The target is the bacterial ribosome hibernation promoting factor.

Target sequence: MLQVPAQITFRGLPHSESVKEHIQEKVDKIQQFCHSIVSCHVVVEFENKNQHRGNLHNTRVTVTVPGKELVSTHNDVEDMYVSIRTAFEDMTRQLESYVQHMQGVKNHQTLIAGKIVRLFNGDGFGFIESDDGTEFYFNANHVSHPAFHKLTVGMPVHFIQEMGHDGPQAHRVKAIEKQAE

Starting minibinder sequence: SLEEDQKAAAEFVKIAVKLKKKYPKKGVDEIFRLARKKFPGQYARLNQRFYWAVRAEMNKLEREAKQ

This is the structural model for those sequences.
């Protein structure tokens, strides 16, 4: 379950406990749908465009899940609650796609291609990004070839995707040799 | 002990936030590595879920700094 309450920021608006409660209820609903949510940051902004009629609201919902950061924005909305509702509806759709994608990771034990995007050499772990932008954790024990210390950021690799206890993982990580294309 | 891991992760997040404020031009990866060097015990207790929690806070700070 989400271990930290949603972080809610108002810009150009006074703080409102009723709006905070409204947003928290929506965050609670998405947490029930997706138990792997790590963080949720909501920004609600009021923008006065003096040139024209209309006081407009912008809402940005940023949700972090293992492997991805998801962002939903709905801007230039006269009704603040509509801006909030619509942003959360979009985020729900994105979370549905993430959950379905993670079910696919769990059910597939196929060799896929990616590239190393982060390495923490002194700690013996890193991340591989697949074509869809999902980052897969790996550690030195998951590497087949070459030795972990010979890996570099940007290096193309093959790996077996797997759903680990705390998120998507890469196993049997192997550097792709250019000659073997 | 999940409670000990959550406490260690919270401490690590605070350290990373402090370092990001001190070095606002350093990227998330650089700050994470620097925090690891200073607090290897807390770092060793992190798992993938807590890694993404730290990354979320760092990304938030970067977004706020652009405002």
């Amino acid at each position: 379950m989400l271990q930290v309450p949603a972080q809610i920021t108002f810009r150009g608006l006074p703080h409102s406990e009723s709006v905070k409660e409204h947003i928290q209820e929506k965050v609670d609903k998405i947490q029930q749908f997706c138990h792997s949510i790590v963080s949720c940051h909501v920004v609600v902004e009021f923008e006065n465009k003096n040139q024209h009629r209309g006081n407009l609201h912008n809402t940005r919902v940023t949700v972090t899940v293992p492997g991805k950061e998801l962002v939903s924005t709905h801007n230039d909305v006269e009704d603040m609650y509509v801006s909030i509702r619509t942003a959360f509806e979009d985020m729900t759709r994105q979370l549905e796609s993430y959950v379905q994608h993670m079910q696919g990771v769990k059910n597939h034990q196929t060799l896929i291609a990616g590239k190393i995007v982060r390495l923490f050499n002194g700690d013996g772990f890193g991340f591989i990004e697949s074509d869809d932008g999902t980052e897969f954790y790996f550690n030195a024990n998951h590497v087949s070839h070459p030795a972990f210390h010979k890996l570099t950021v940007g290096m193309p690799v093959h790996f077996i995707q797997e759903m680990g206890h705390d998120g998507p993982q890469a196993h049997r990580v192997k550097a792709i040799e250019k000659q073997a294309e | 002990s999940l409670e000990e891991d959550q406490k260690a992760a919270a401490e690590f997040v605070k350290i990373a936030v402090k370092l990001k404020k001190k070095y606002p031009k350093k990227g998330v990866d650089e700050i994470f590595r620097l925090a690891r060097k200073k607090f290897p015990g807390q770092y060793a207790r992190l798992n993938q879920r807590f890694y993404w929690a730290v990354r979320a806070e760092m990304n938030k700070l970067e977004r706020e700094a652009k405002q």

Every structure and binding outcome here is a computed prediction, and none has been measured in the laboratory.

Q: What happens when the starting binder, our first reference, takes I15E in helix 1 with Q48M and K60R in helix 3?

A: The candidate is predicted to bind far better and becomes the reference. M48 gives up glutamine's hydrogen bond to the backbone of target P168 but lies against Y137, D166, G167 and P168, a patch that may favor a flexible, nonpolar side chain. Binder R60 stays beside target Q7 and H41 without lysine's hydrogen bond to Q7, and position 15 has no lasting contact either way. All three substitutions carry forward, though none can be credited alone.

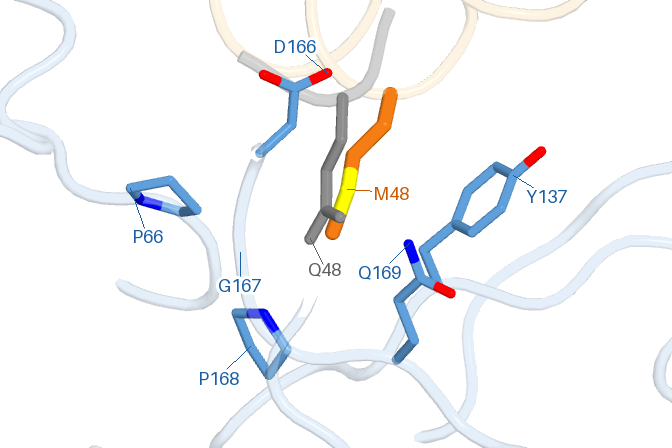
Q48M is shown with the old side chain in gray, the new in orange, and target residues including Y137, D166 and P168 in blue. Throughout, dashed lines are the polar contacts of just the one model drawn; the discussion ignores those that don't recur across predictions.

Q: How do R55M and R63K, both in helix 3, compare with this reference?

A: They score far below it. Methionine cannot keep the salt bridge from binder R55 to target E135 and only grazes target R118. K63 keeps its charge, yet loses the salt bridge to target E69 and the hydrogen bond to H41, hardly reaching T62. Arginine's longer reach may matter there.

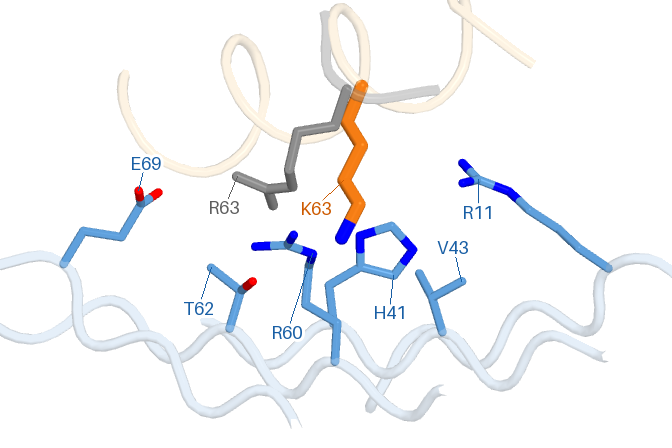
R63K is drawn with target H41, T62 and E69.

Q: What about F32I and R33E in helix 2?

A: This pair is expected to hurt greatly, and the binder can no longer be placed with confidence. In the reference, binder F32 rests against target F120 and F125, while R33 meets F120 and hydrogen-bonds to the L119 backbone. Isoleucine lacks the aromatic ring and glutamate cannot donate that bond, so either could be responsible.

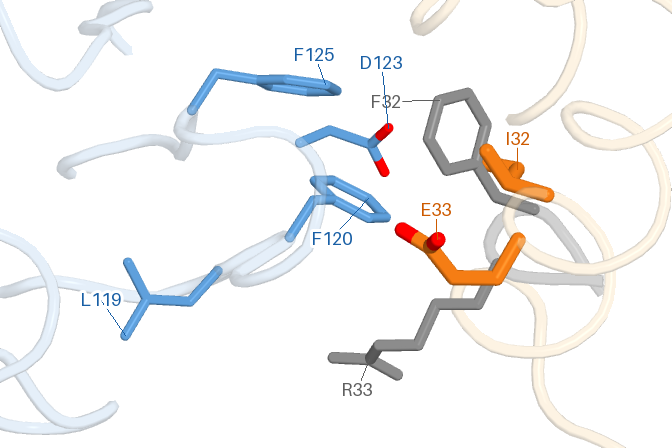
F32I and R33E appear beside target L119, F120 and F125.

Q: Suppose V28I in helix 2 accompanies M48E. What follows?

A: Predicted binding is much worse, with no reliable arrangement of the complex. Binder V28 has no regular target contact, so suspicion falls on E48, which would bring a negative charge close to target D166. That repulsion is only an inference.

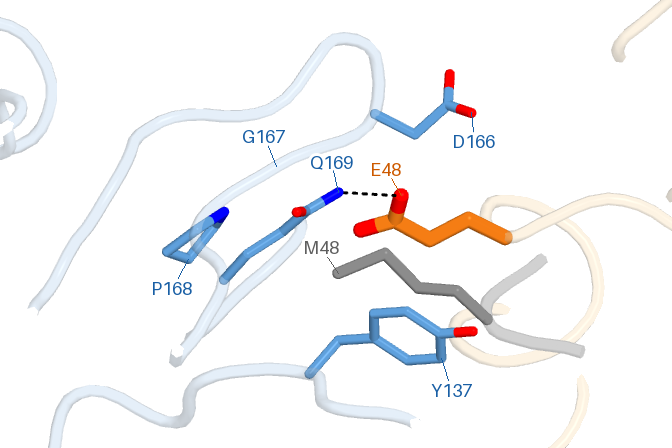
M48E is shown near target Y137, D166 and P168.

Q: How does the binder take F32M together with A53M in helix 3?

A: It scores far below the reference, and its placement is uncertain. F32M removes the ring that meets target F120 and F125. Binder A53 only brushes target V4 and V38, and a longer side chain might crowd them, although no trustworthy structure shows this.

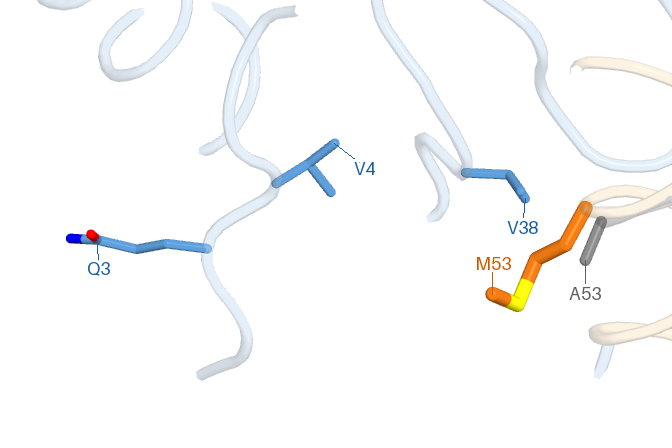
A53M is drawn with target Q3, V4 and V38.

Q: What comes of D29M in helix 2 with R49K and R63E in helix 3?

A: Together they are predicted to weaken binding sharply, leaving no dependable model of the complex. Each original residue forms a salt bridge: binder D29 with target R118, R49 with target D166, and R63 with target E69. Lysine preserves its charge, but M29 is neutral and E63 would set acid against acid, plausibly upsetting the match between the surfaces.

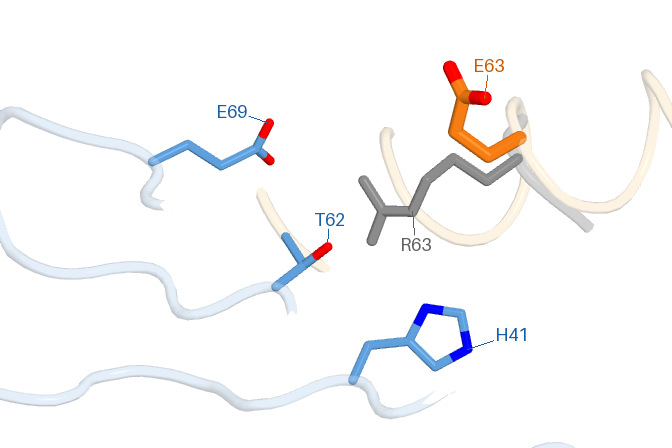
R63E appears with target H41, T62 and E69.

Q: And the helix 3 neighbors R55K and A56P?

A: The candidate is predicted to bind worse. K55 loses the salt bridge to target E135 while remaining near the positive target R118. P56 keeps alanine's contact with target T64 and adds S39, but proline tends to distort helices. That may explain why binder R63 lets go of target T62 and E69, even as binder E57 and R60 gain hydrogen bonds to target Q7.

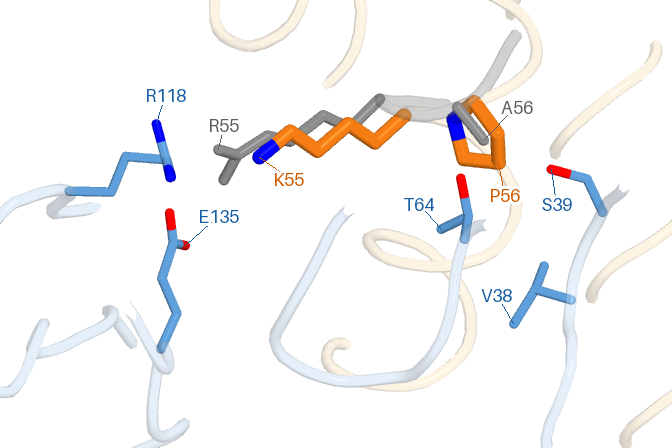
R55K and A56P are shown among target S39, T64, R118 and E135.

Q: Where does a candidate with V28I, M48W and R60K land?

A: It scores far below the reference. W48 reaches target F127 and keeps Y137 and D166, but leaves G167 and P168, so the rigid ring may fit this patch less well than methionine. Binder K60 recovers its hydrogen bond to target Q7, and I28 stays out of the interface.

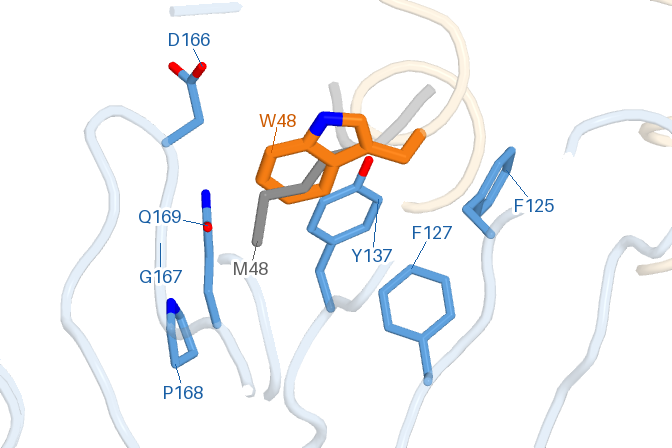
M48W is drawn with target F127, Y137, D166, G167 and P168.

Q: What if D29A and R60K come with E64P, near the end of helix 3?

A: These substitutions are expected to hurt badly. A29 still touches target F120 but cannot pair with R118, while K60 retains target Q7 and H41. P64 loses glutamate's contact with H41, and binder R63 and Q67 lose their hydrogen bonds to target H41 and R11, respectively. Proline may be unsettling the end of the helix.

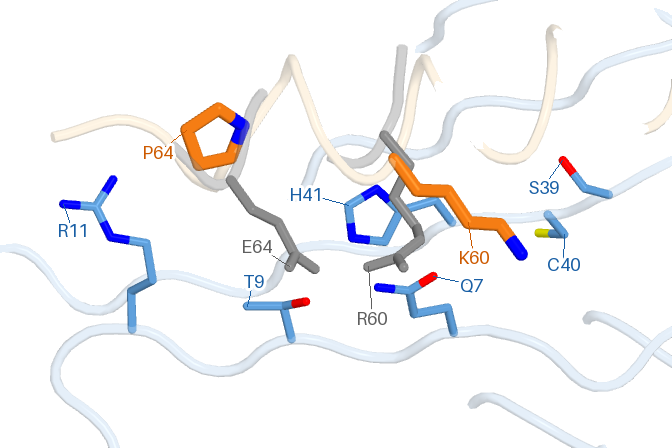
R60K and E64P appear near target Q7, T9, R11 and H41.

Q: How does R33W fare alongside N47I and M48R in helix 3?

A: The candidate is predicted to bind much worse. W33 gives up both the backbone hydrogen bond to target L119 and the contact with F120, merely skimming D123. I47 meets target F125 as asparagine does. R48 exchanges target G167 and P168 for Q169, and placing its charge by D166 evidently does not rescue the combination.

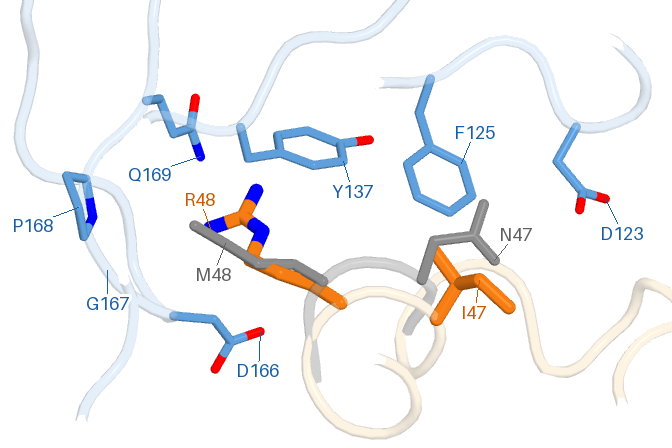
N47I and M48R are shown with target F125, Y137, D166 and Q169.

Q: What is the effect of M48Y with R49N?

A: The pair scores far below the reference, and where the binder sits becomes unclear. Neutral N49 cannot keep arginine's salt bridge to target D166. Tyrosine may also be too stiff to follow the target surface from Y137 to P168 as methionine does.

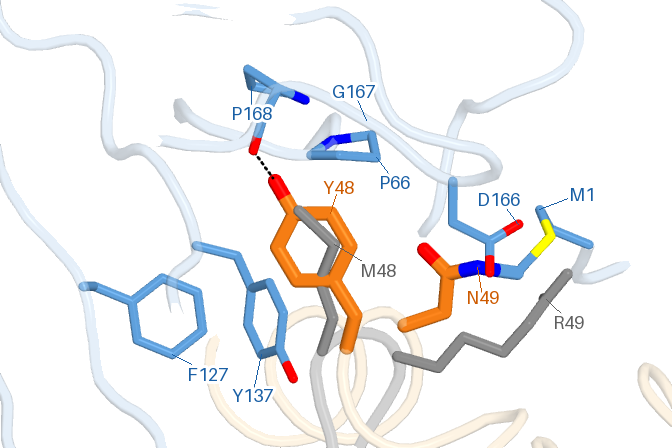
M48Y and R49N are drawn beside target Y137, D166 and P168.

Q: What happens with the smaller side chains of F32A, R33A and R49V?

A: They are predicted to weaken binding greatly. Both alanines still touch target F120, but position 32 loses target F125 and position 33 its hydrogen bond to the L119 backbone. V49 contacts target Q3 and D166 without a salt bridge. New contacts elsewhere, such as binder N47 against target Y137, apparently cannot compensate.

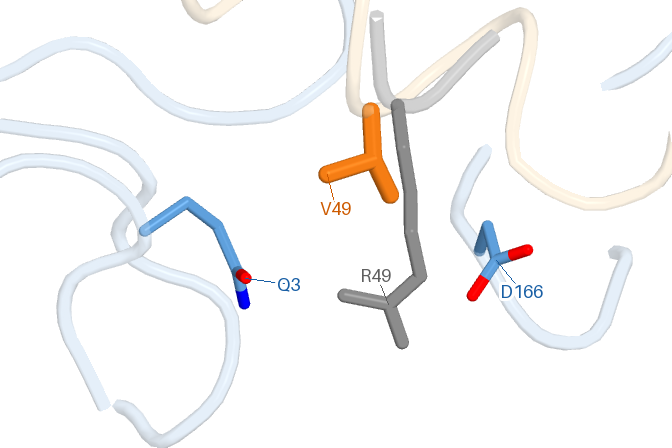
R49V appears with target Q3 and D166.

Q: How about V17I in helix 1 together with R60Q?

A: This candidate scores far below the reference. Binder position 17 has no persistent target contact in either form, and Q60 keeps target H41 but loses Q7. Farther away, binder N47 leaves target F125, and R49 trades its salt bridge with target D166 for hydrogen bonds to the backbone of S36 and I37. The binder may have shifted, since the local changes hardly explain so large a drop.

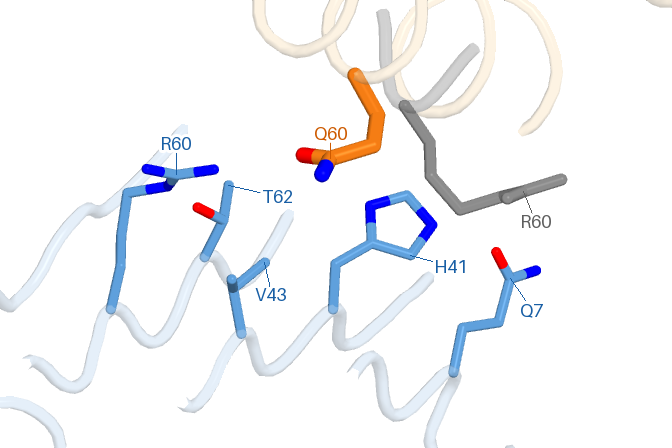
Binder R60Q is shown near target Q7, H41 and R60.

Q: What do R33L and the helix 3 substitution Y51F do?

A: They are expected to hurt a great deal. F51 still nestles against target R118, F120 and F127, and L33 still touches F120. What disappears is hydrogen bonding, from the tyrosine hydroxyl to target R118 and from arginine to the target L119 backbone. Nonpolar contact alone seems insufficient here, though the two losses cannot be weighed separately.

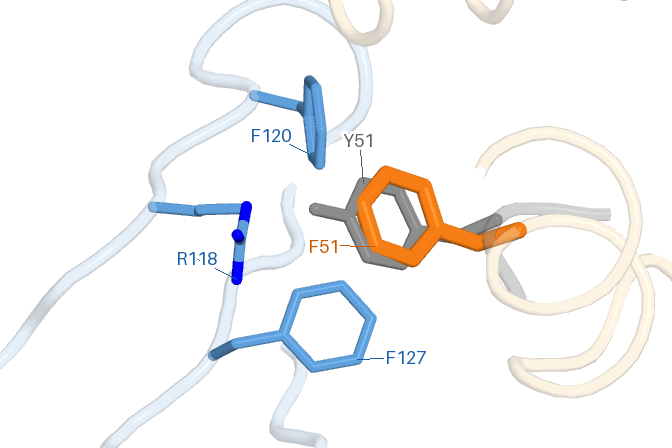
Y51F is drawn with target R118, F120 and F127.

Q: Suppose Q6R in helix 1 is paired with R60E. What then?

A: The candidate is predicted to bind better and becomes the reference. Where binder Q6 touches target M1, R6 hydrogen-bonds to the backbone of target L2. Binder E60 leaves target Q7 but forms a hydrogen bond to H41 and a salt bridge with the target's own R60. Either substitution could offset binder R63 losing its hydrogen bond to target H41 and its contact with T62.

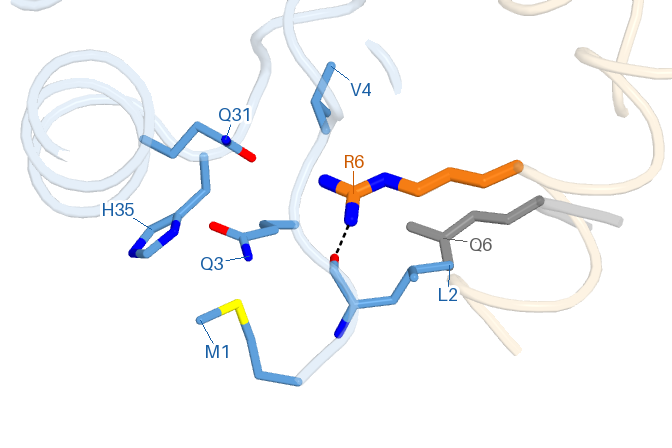
Q6R appears beside target M1, L2 and Q3.

Q: From there, what does M58L in helix 3 do when combined with E60R?

A: The pair scores above the reference, and both are carried forward. Binder R60 gives up glutamate's salt bridge and hydrogen bond to rest against target Q7 and H41 again. Binder R63 recovers target H41 and T62 and adds a backbone hydrogen bond with R11. Position 58 makes no consistent target contact, so any effect of leucine is presumably indirect. Because M58L comes along, this does not establish that arginine beats glutamate at position 60.

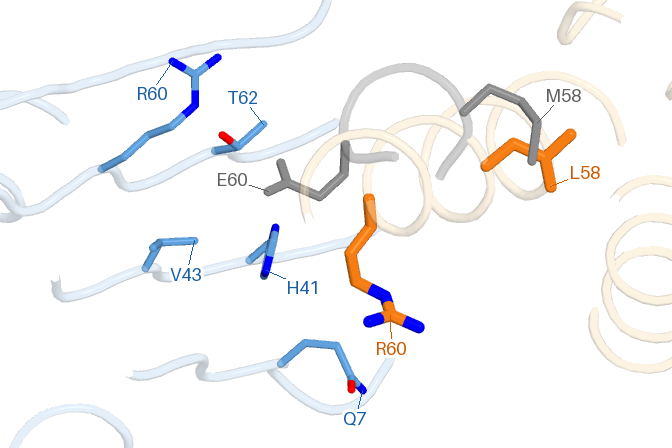
Binder M58L and E60R are shown with target Q7, H41, R60 and T62.

Q: What follows from R36M in helix 2 and W52S in helix 3?

A: Predicted binding is far worse. Binder W52 spreads across target P66, G67, K68, F127 and E135, whereas the small serine reaches only V38. M36 keeps target D123 and adds F125, while binder D29 loses its salt bridge to target R118. Removing the broad tryptophan ring is the likeliest cause, though it is not tested alone.

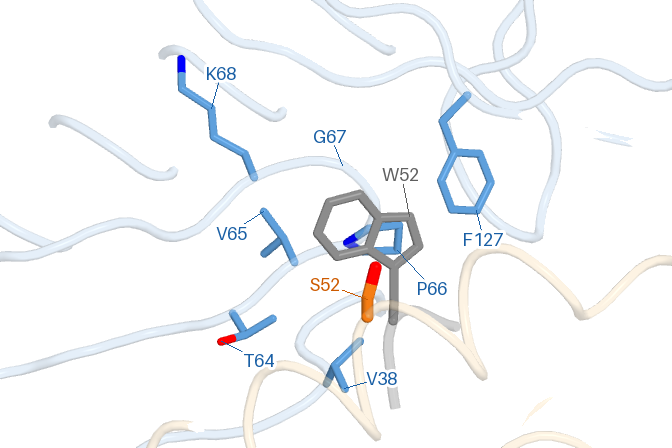
W52S is drawn among target V38, P66, G67, K68 and F127.

Q: And how do D29E and E64Q compare with the reference?

A: They score far below it. E29 preserves aspartate's salt bridge to target R118 and its contact with F120. Binder E64 hydrogen-bonds to target T9 and H41, whereas Q64 makes only glancing contact with T9 and R11. This suggests that the carboxylate at position 64 matters, although the extra length of E29 might also carry a cost.

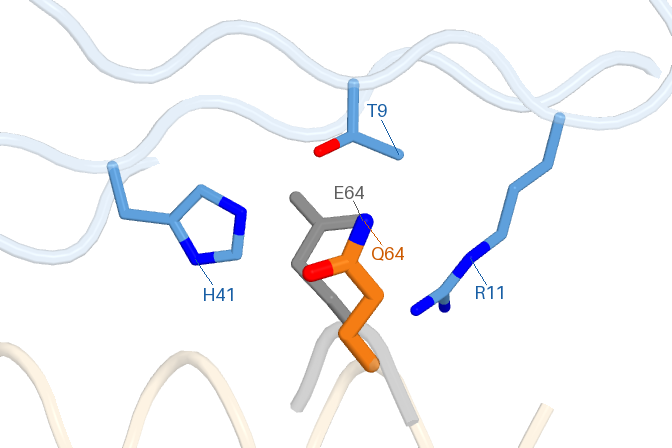
E64Q appears with target T9, R11 and H41.

The best design overall is the reference reached with M58L and E60R. It differs from the start by Q6R, I15E, Q48M, M58L and K60R, is predicted to bind far better, and has a confidently modelled interface.

Final sequence: SLEEDRKAAAEFVKEAVKLKKKYPKKGVDEIFRLARKKFPGQYARLNMRFYWAVRAELNRLEREAKQ

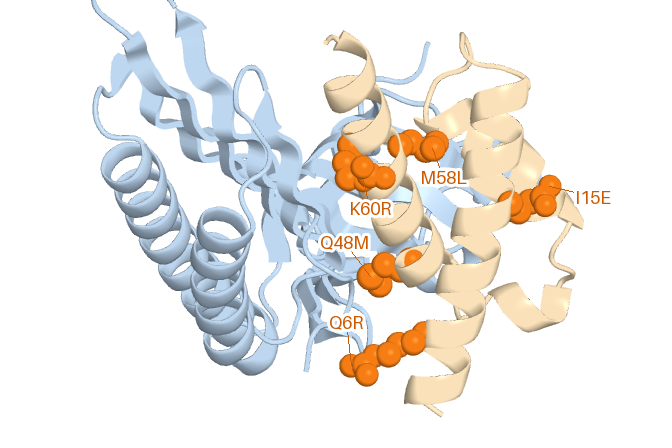
The whole final complex is shown with the target in pale blue, the binder in pale orange, and side chains that differ from the start as orange spheres.

So what does this target want from a binder? Since substitutions always come in groups here, each preference is an inference. Around target R118, L119, F120 and F125, the predictions favor nonpolar contact supported by polar bonds: an acid at binder position 29, an aromatic ring at 32, arginine at 33 to reach the backbone, and tyrosine with its hydroxyl at 51. In the middle of the interface, they favor flexible methionine at 48 against target Y137 and G167, and broad tryptophan at 52 across target P66 to K68 and F127.

Along helix 3, the predictions favor arginines at 49, 55 and 63, paired with target D166, E135 and E69, and glutamate at 64 for target T9 and H41. Both arginine and glutamate at binder position 60 appear in improved candidates, and binder R6, E15 and L58 are retained without separate evidence for each. The predictions argue against shrinking the aromatic residues, placing charged or aromatic side chains at 48, putting proline in helix 3, and making seemingly mild substitutions that remove these salt bridges and hydrogen bonds.